Q: What surface does this minibinder cover? Its target is a Streptomyces RusA family crossover junction endodeoxyribonuclease.

Target: MSVLPDRERGEELLKLLAPQAMDSWGTVVAGEPHSKSRPRFSKDGHAYKDPADEDAEQATKWKLRRWWRRGPLTGNVALGCVFHRSSMQLIDVDNLLKHVCDAGNGILWVDDSQVTAKYGAIELDRFMPRTVLVVAPHVSTMLRGTDHVRGCEGCGETFQPSRASQKYHSRECASAARKSGAVRA

Starting binder: SFEKEFQKVVDTADEGQAEKALKMAYDFYQKNPDSQEVKNFLTEVFLVVMFWVPMENEILKKVYKAL

A: It covers a partly hydrophobic patch of target strands around V28 and A30, bordered by M128 and the arginines R7, R66 and R69. All structures and outcomes here come from computation, not from experiment.

Q: The first variant has T43V, W52K, V53Q and E56Y. Of the old residues, only W52 steadily touches the target, at R7. What happens?

A: It ranks far better and becomes the baseline. The backbone of K52 hydrogen-bonds to target R7, while binder F41 leaves target R66. The other three positions still make no steady contact, and no single substitution can take the credit.

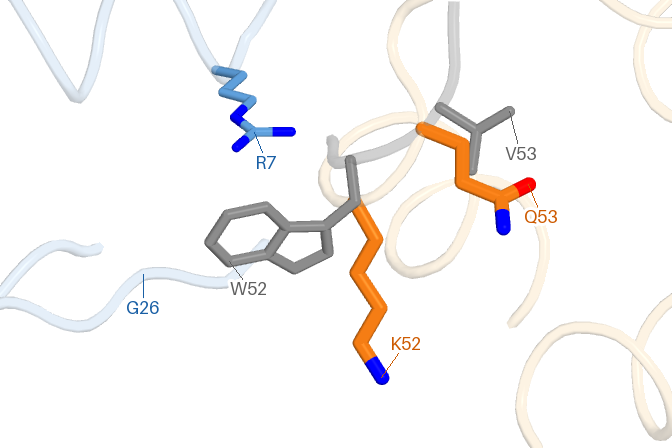
W52K and V53Q near target R7 and G26, with old side chains gray, new ones orange and target residues blue. Throughout, dashed lines are the polar contacts of just the one model drawn; some don't hold up in repeat predictions, and the text doesn't count them.

Q: Next come E15K, L47F, F51Y and Y64F. L47 and F51 lie on the target strands around V28, Y64 touches target M1, and E15 grazes target R69.

A: This ranks far worse, with no reliable binding pose. Larger side chains may crowd the strands, but any of the four could be responsible.

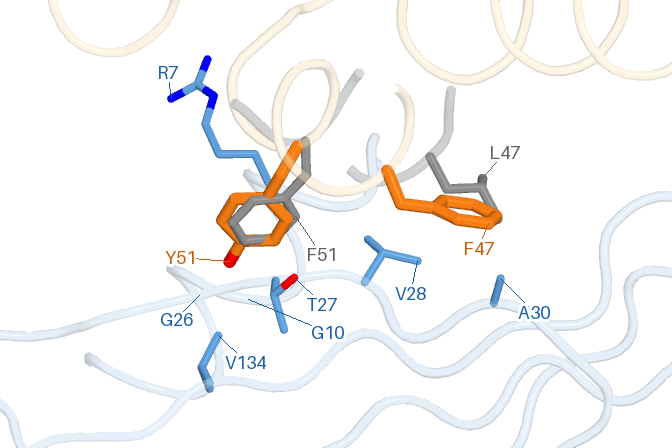
F51Y and L47F beside target R7, V28 and A30.

Q: What about A18L and M55G, where neither old residue has a steady target contact?

A: The pair ranks better and is carried forward. L18 brushes target W67, and binder Y64 gains target F127. Extra hydrophobic contact may help, though the glycine could also matter.

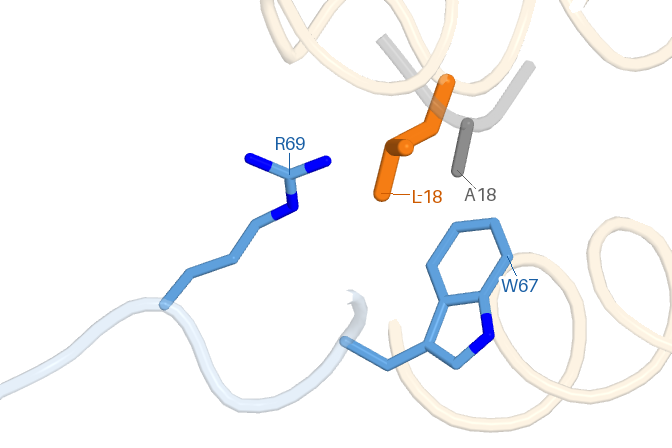
A18L near target W67 and R69.

Q: And E44Q with F51Y? E44 hydrogen-bonds to target W67, and F51 nestles between target R7 and the strands.

A: That ranks worse. Q44 switches to the backbone of target V28 and A30, the salt bridges rearrange, and Y51 loses target V132 and V134. A hydroxyl probably suits those nonpolar valines poorly.

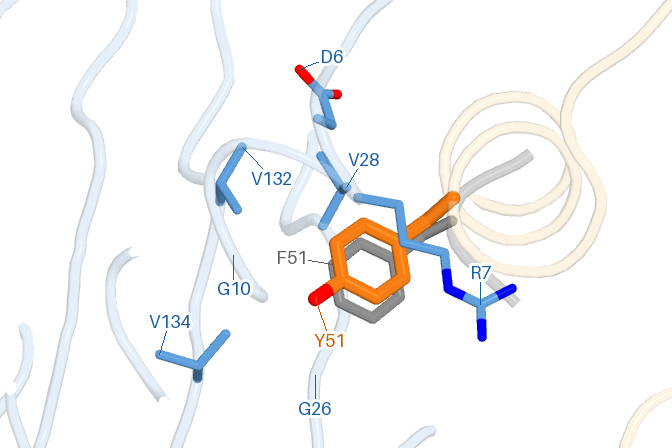
F51Y among target R7, V28, V132 and V134.

Q: E44Y replaces that same partner of target W67, alongside M50I, where methionine rests on target V3 and L4.

A: The variant ranks far worse and cannot be placed with confidence. Tyrosine may be too bulky, or the beta-branched isoleucine may strain the binder helix.

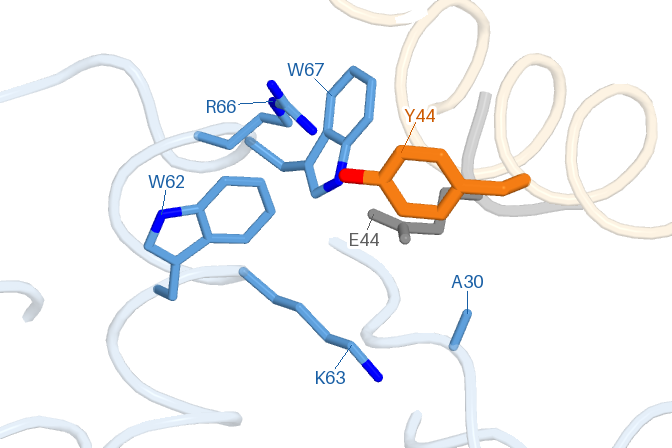
E44Y overlaid on the baseline pose, near target R66 and W67.

Q: How do M50V, Y56P, V63F and Y64L fare? M50 and Y64 share target V3 and L4, and Y64 also reaches target F127 and M128. The others lack steady contacts.

A: Together they rank far worse, and no dependable pose emerges. Losing the ring that bridges two target loops is one plausible cause among several.

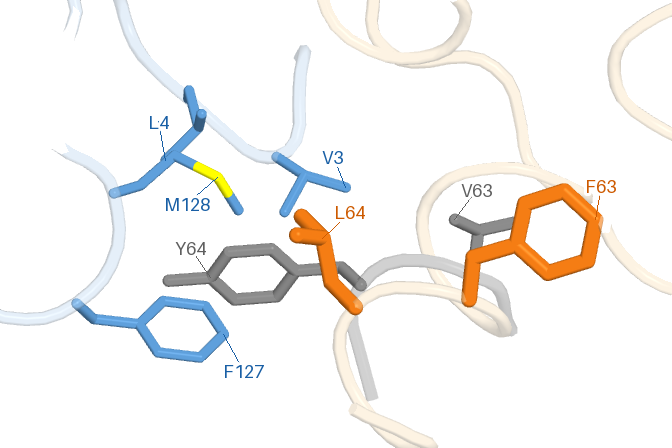
Y64L and V63F overlaid on the baseline pose, near target V3, L4, F127 and M128.

Q: Suppose Y64F keeps a ring against those loops, while F41Y alters a residue lying on target W67?

A: Again it ranks far worse, with its placement uncertain. One hydroxyl is removed and another added, so at least one site seems sensitive to polarity or fit.

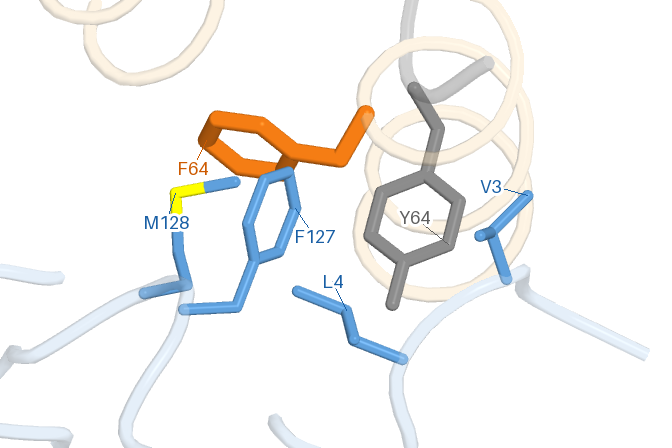
Y64F overlaid on the baseline pose, beside target V3, L4, F127 and M128.

Q: What of L18M and M50R? L18 skims target W67, and M50 covers target V3 and L4.

A: The ranking is about the same, so the baseline stays. M18 has no steady contact. R50 forms a salt bridge with target D6 but sits near target R130, so attraction and repulsion may cancel.

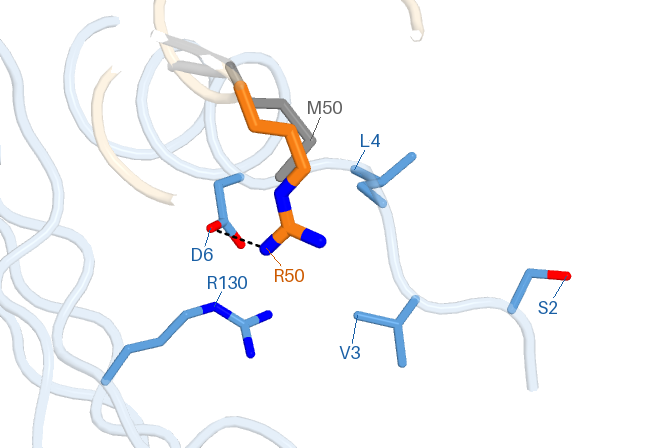
M50R near target L4, D6 and R130.

Q: Now F51Y comes with K52W. F51 reaches target V132 and V134, and K52's backbone bonds to target R7.

A: This one ranks worse. W52 keeps that bond and leans on R7, while Y51 again loses both valines. The repeated loss suggests the site prefers phenylalanine, though neither variant isolates F51Y.

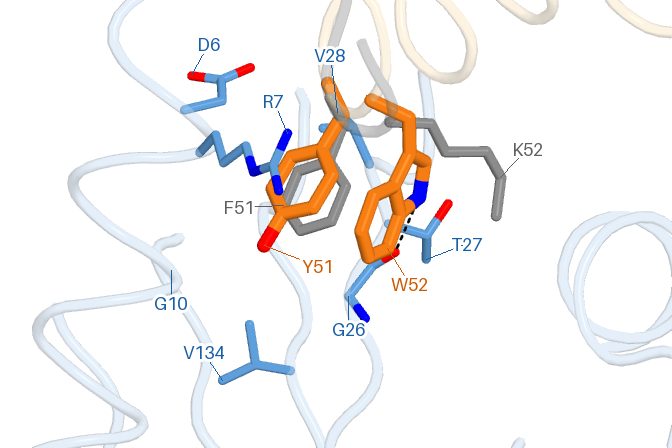
F51Y and K52W near target R7, V28 and V134.

Q: What follows from G16W and L47E? G16 grazes target R69, and L47 sits against target V28, A30, M128 and R130.

A: The design ranks far worse and adopts a different pose. E47 bonds to the backbone of target A30 and pairs with target R66, while W16 finds no steady partner. The new polar contacts probably cannot repay putting a charge on a hydrophobic patch.

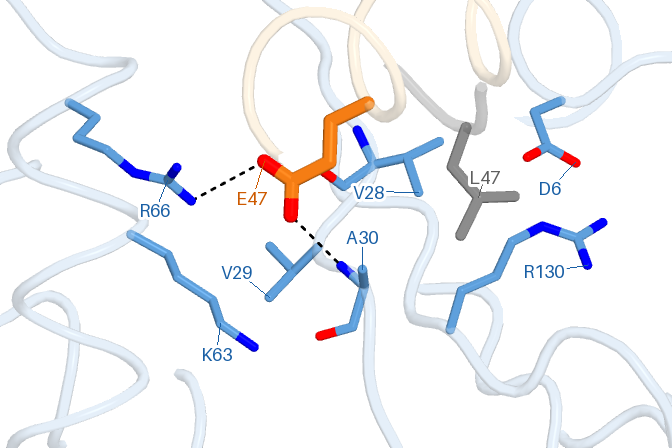
L47E among target V28, A30, R66 and R130.

Q: Take F41Y, V48M, M50I and F51T. On the target, F41 and V48 touch W67, M50 touches V3 and L4, and F51 covers the strands.

A: They rank far worse, without a trustworthy pose. Threonine is unlikely to fill the space of the F51 ring, but the other substitutions may contribute.

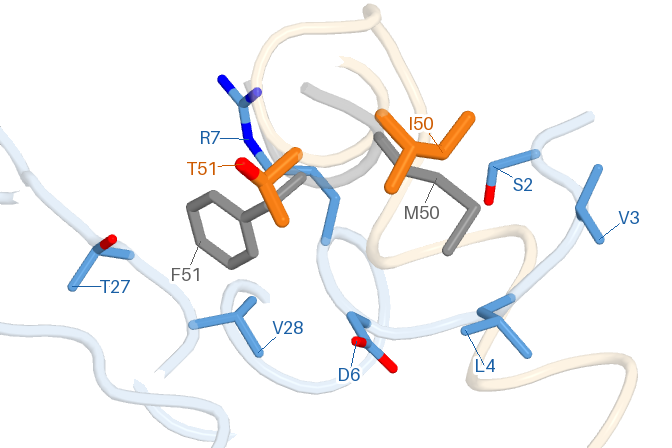
F51T and M50I overlaid on the baseline pose, near target L4, R7 and V28.

Q: And Q17E with K52Y? Q17 has no steady partner, while K52 has its backbone bond to target R7.

A: That combination ranks worse. Y52 bonds instead to the backbone of target G26, E17 stays unengaged, and binder F46 and M50 lose target L4. The ring may nudge their helix away from that loop.

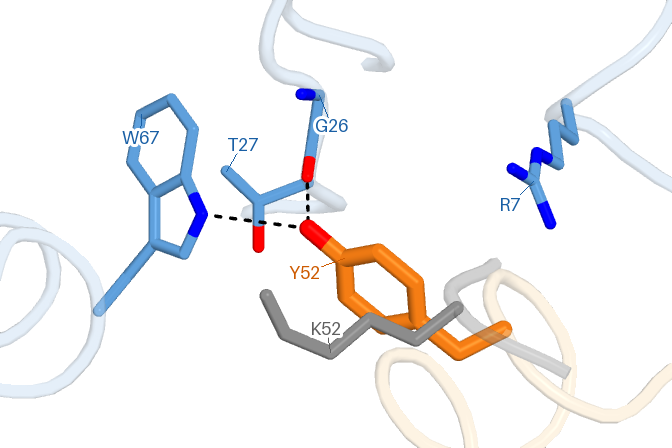
K52Y near target R7, G26, T27 and W67.

Q: Q53K and Y56S change two loop residues with no steady target contact. What is the result?

A: The variant ranks better and becomes the baseline. Neither new residue engages the target, although binder K52 now rests on target T27. The contacts do not clearly explain the gain.

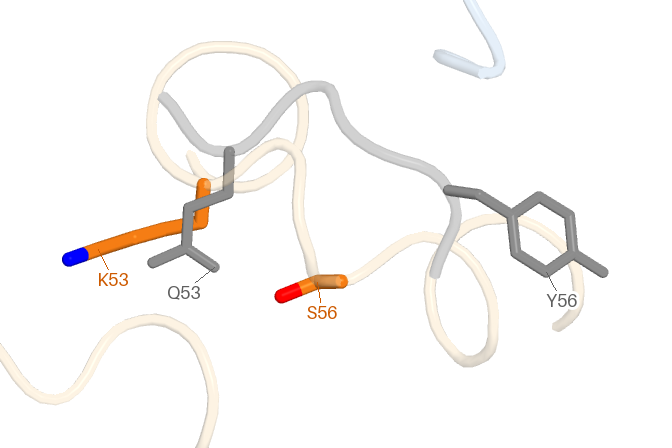
Y56S and Q53K, with the old binder overlaid on the new pose and no target residue close enough to draw.

Q: How about E15A and M50A? E15 brushes target R69, and M50 lies on target V3, L4 and D6.

A: It ranks about level, and is not kept. A15 has no steady contact and A50 only skims target S2 and L4, but binder F46 and L60 pick up target V3. These neighbours may compensate for the missing methionine.

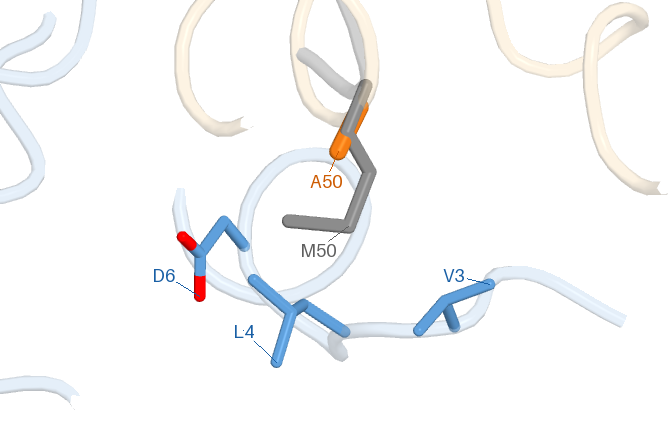
M50A beside target V3, L4 and D6.

Q: Then V48F and K52Q? V48 touches target W67, while K52 rests on target T27 and bonds to W67's backbone.

A: The pair ranks worse. F48 still meets W67 and Q52 bonds to target R7 and G26, but W67 loses its packing with binder A13 and F41 and its hydrogen bond with E44. The larger ring may wedge that cluster apart.

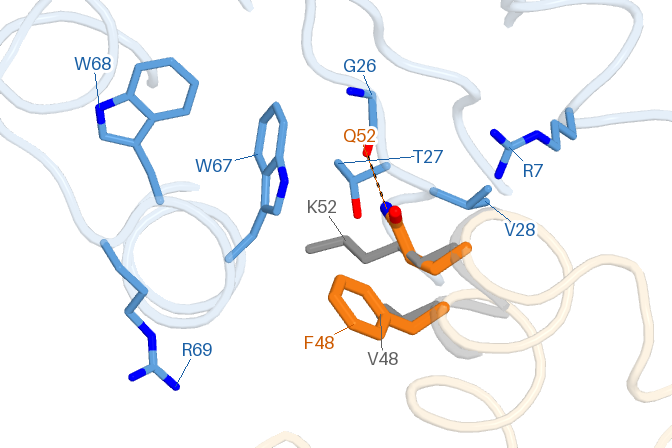
K52Q and V48F near target R7, G26 and W67.

Q: What if K52N changes that same lysine, and A13V enlarges another residue touching target W67?

A: There is little change in rank, and the baseline stands. The pose shifts, with V13 still on W67 and N52 bonding to target R7. Binder D14 loses target R66 and R69, perhaps offset by binder E3 and V10 reaching R66.

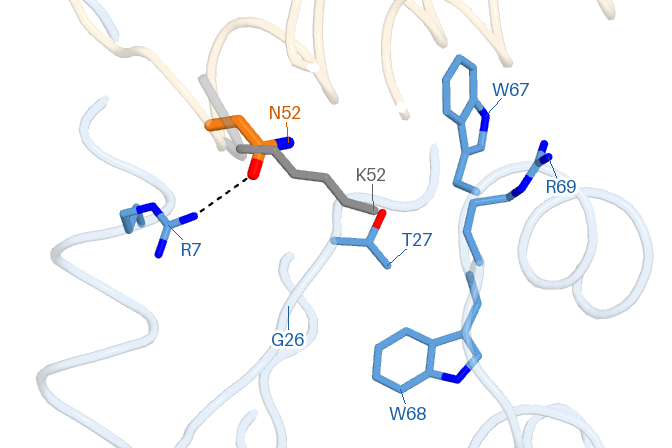
K52N near target R7, T27 and W67.

Q: L47E returns with N57V. L47 covers target V28 and A30, and N57 only grazes target M1 and S2.

A: It ranks far worse, again in a different pose. E47 finds target R66 and the A30 backbone as before, and V57 brushes target M128. Two similar outcomes point to the glutamate as the likely cause.

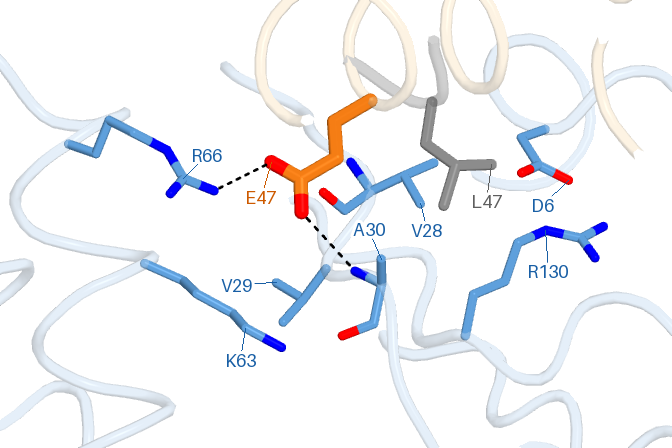
L47E beside target V28, A30 and R66.

Q: And L18Y with F41Y? Both old residues lie against target W67, and F41 also meets target R66.

A: This ranks far worse. Both tyrosines merely skim R66, and binder A13 and E44 lose W67 too. Added bulk and polarity probably disrupt the snug fit around the tryptophan.

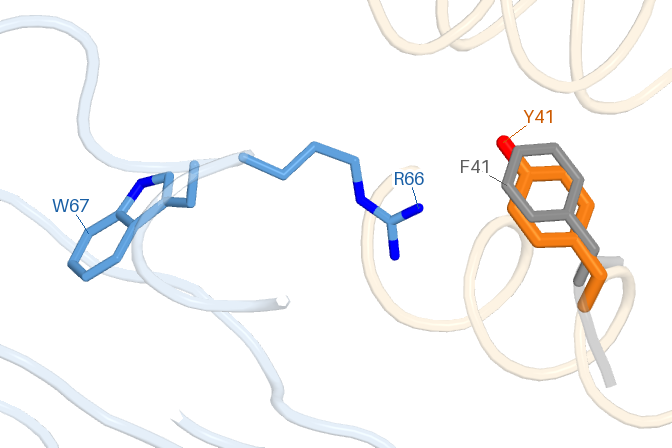
F41Y near target R66 and W67.

Q: Which design is best overall?

A: The one carrying A18L, T43V, W52K, V53K, M55G and E56S. It ranks far better than the start, with a confidently predicted interface.

Its sequence: SFEKEFQKVVDTADEGQLEKALKMAYDFYQKNPDSQEVKNFLVEVFLVVMFKKPGSNEILKKVYKAL

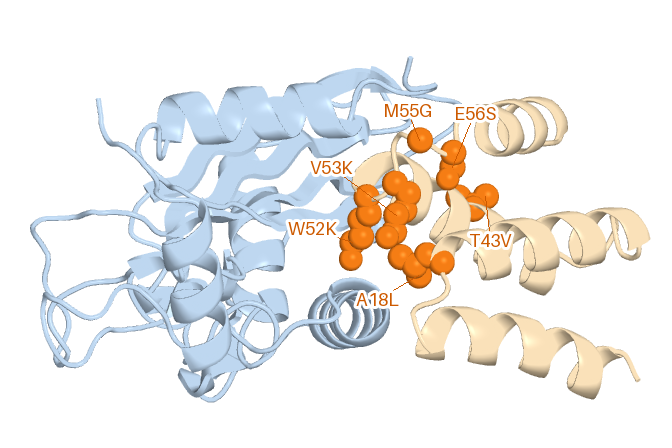
The final complex, with the target pale blue, the binder pale orange and side chains that differ from the start as orange spheres.

Q: So what does this target want from a binder?

A: The predictions favor nonpolar side chains on the target strands, with binder L47 over V28 and A30 and binder F51 reaching V132 and V134. They favor enclosing target W67 with binder A13, L18, F41, V45 and V48, plus a hydrogen bond from E44. At the edges, binder Y64 bridges the target's L4 and M128 loops, and binder D14 engages target R66 and R69.

Binder position 50 tolerates alanine or arginine, and the best design keeps lysine at 52. The predictions argue against glutamate at 47, tyrosine at 41 or 51, large rings at 18, 44 or 48, beta-branched residues at 50, and replacing Y64. Each warning is an inference, since those substitutions always come with others.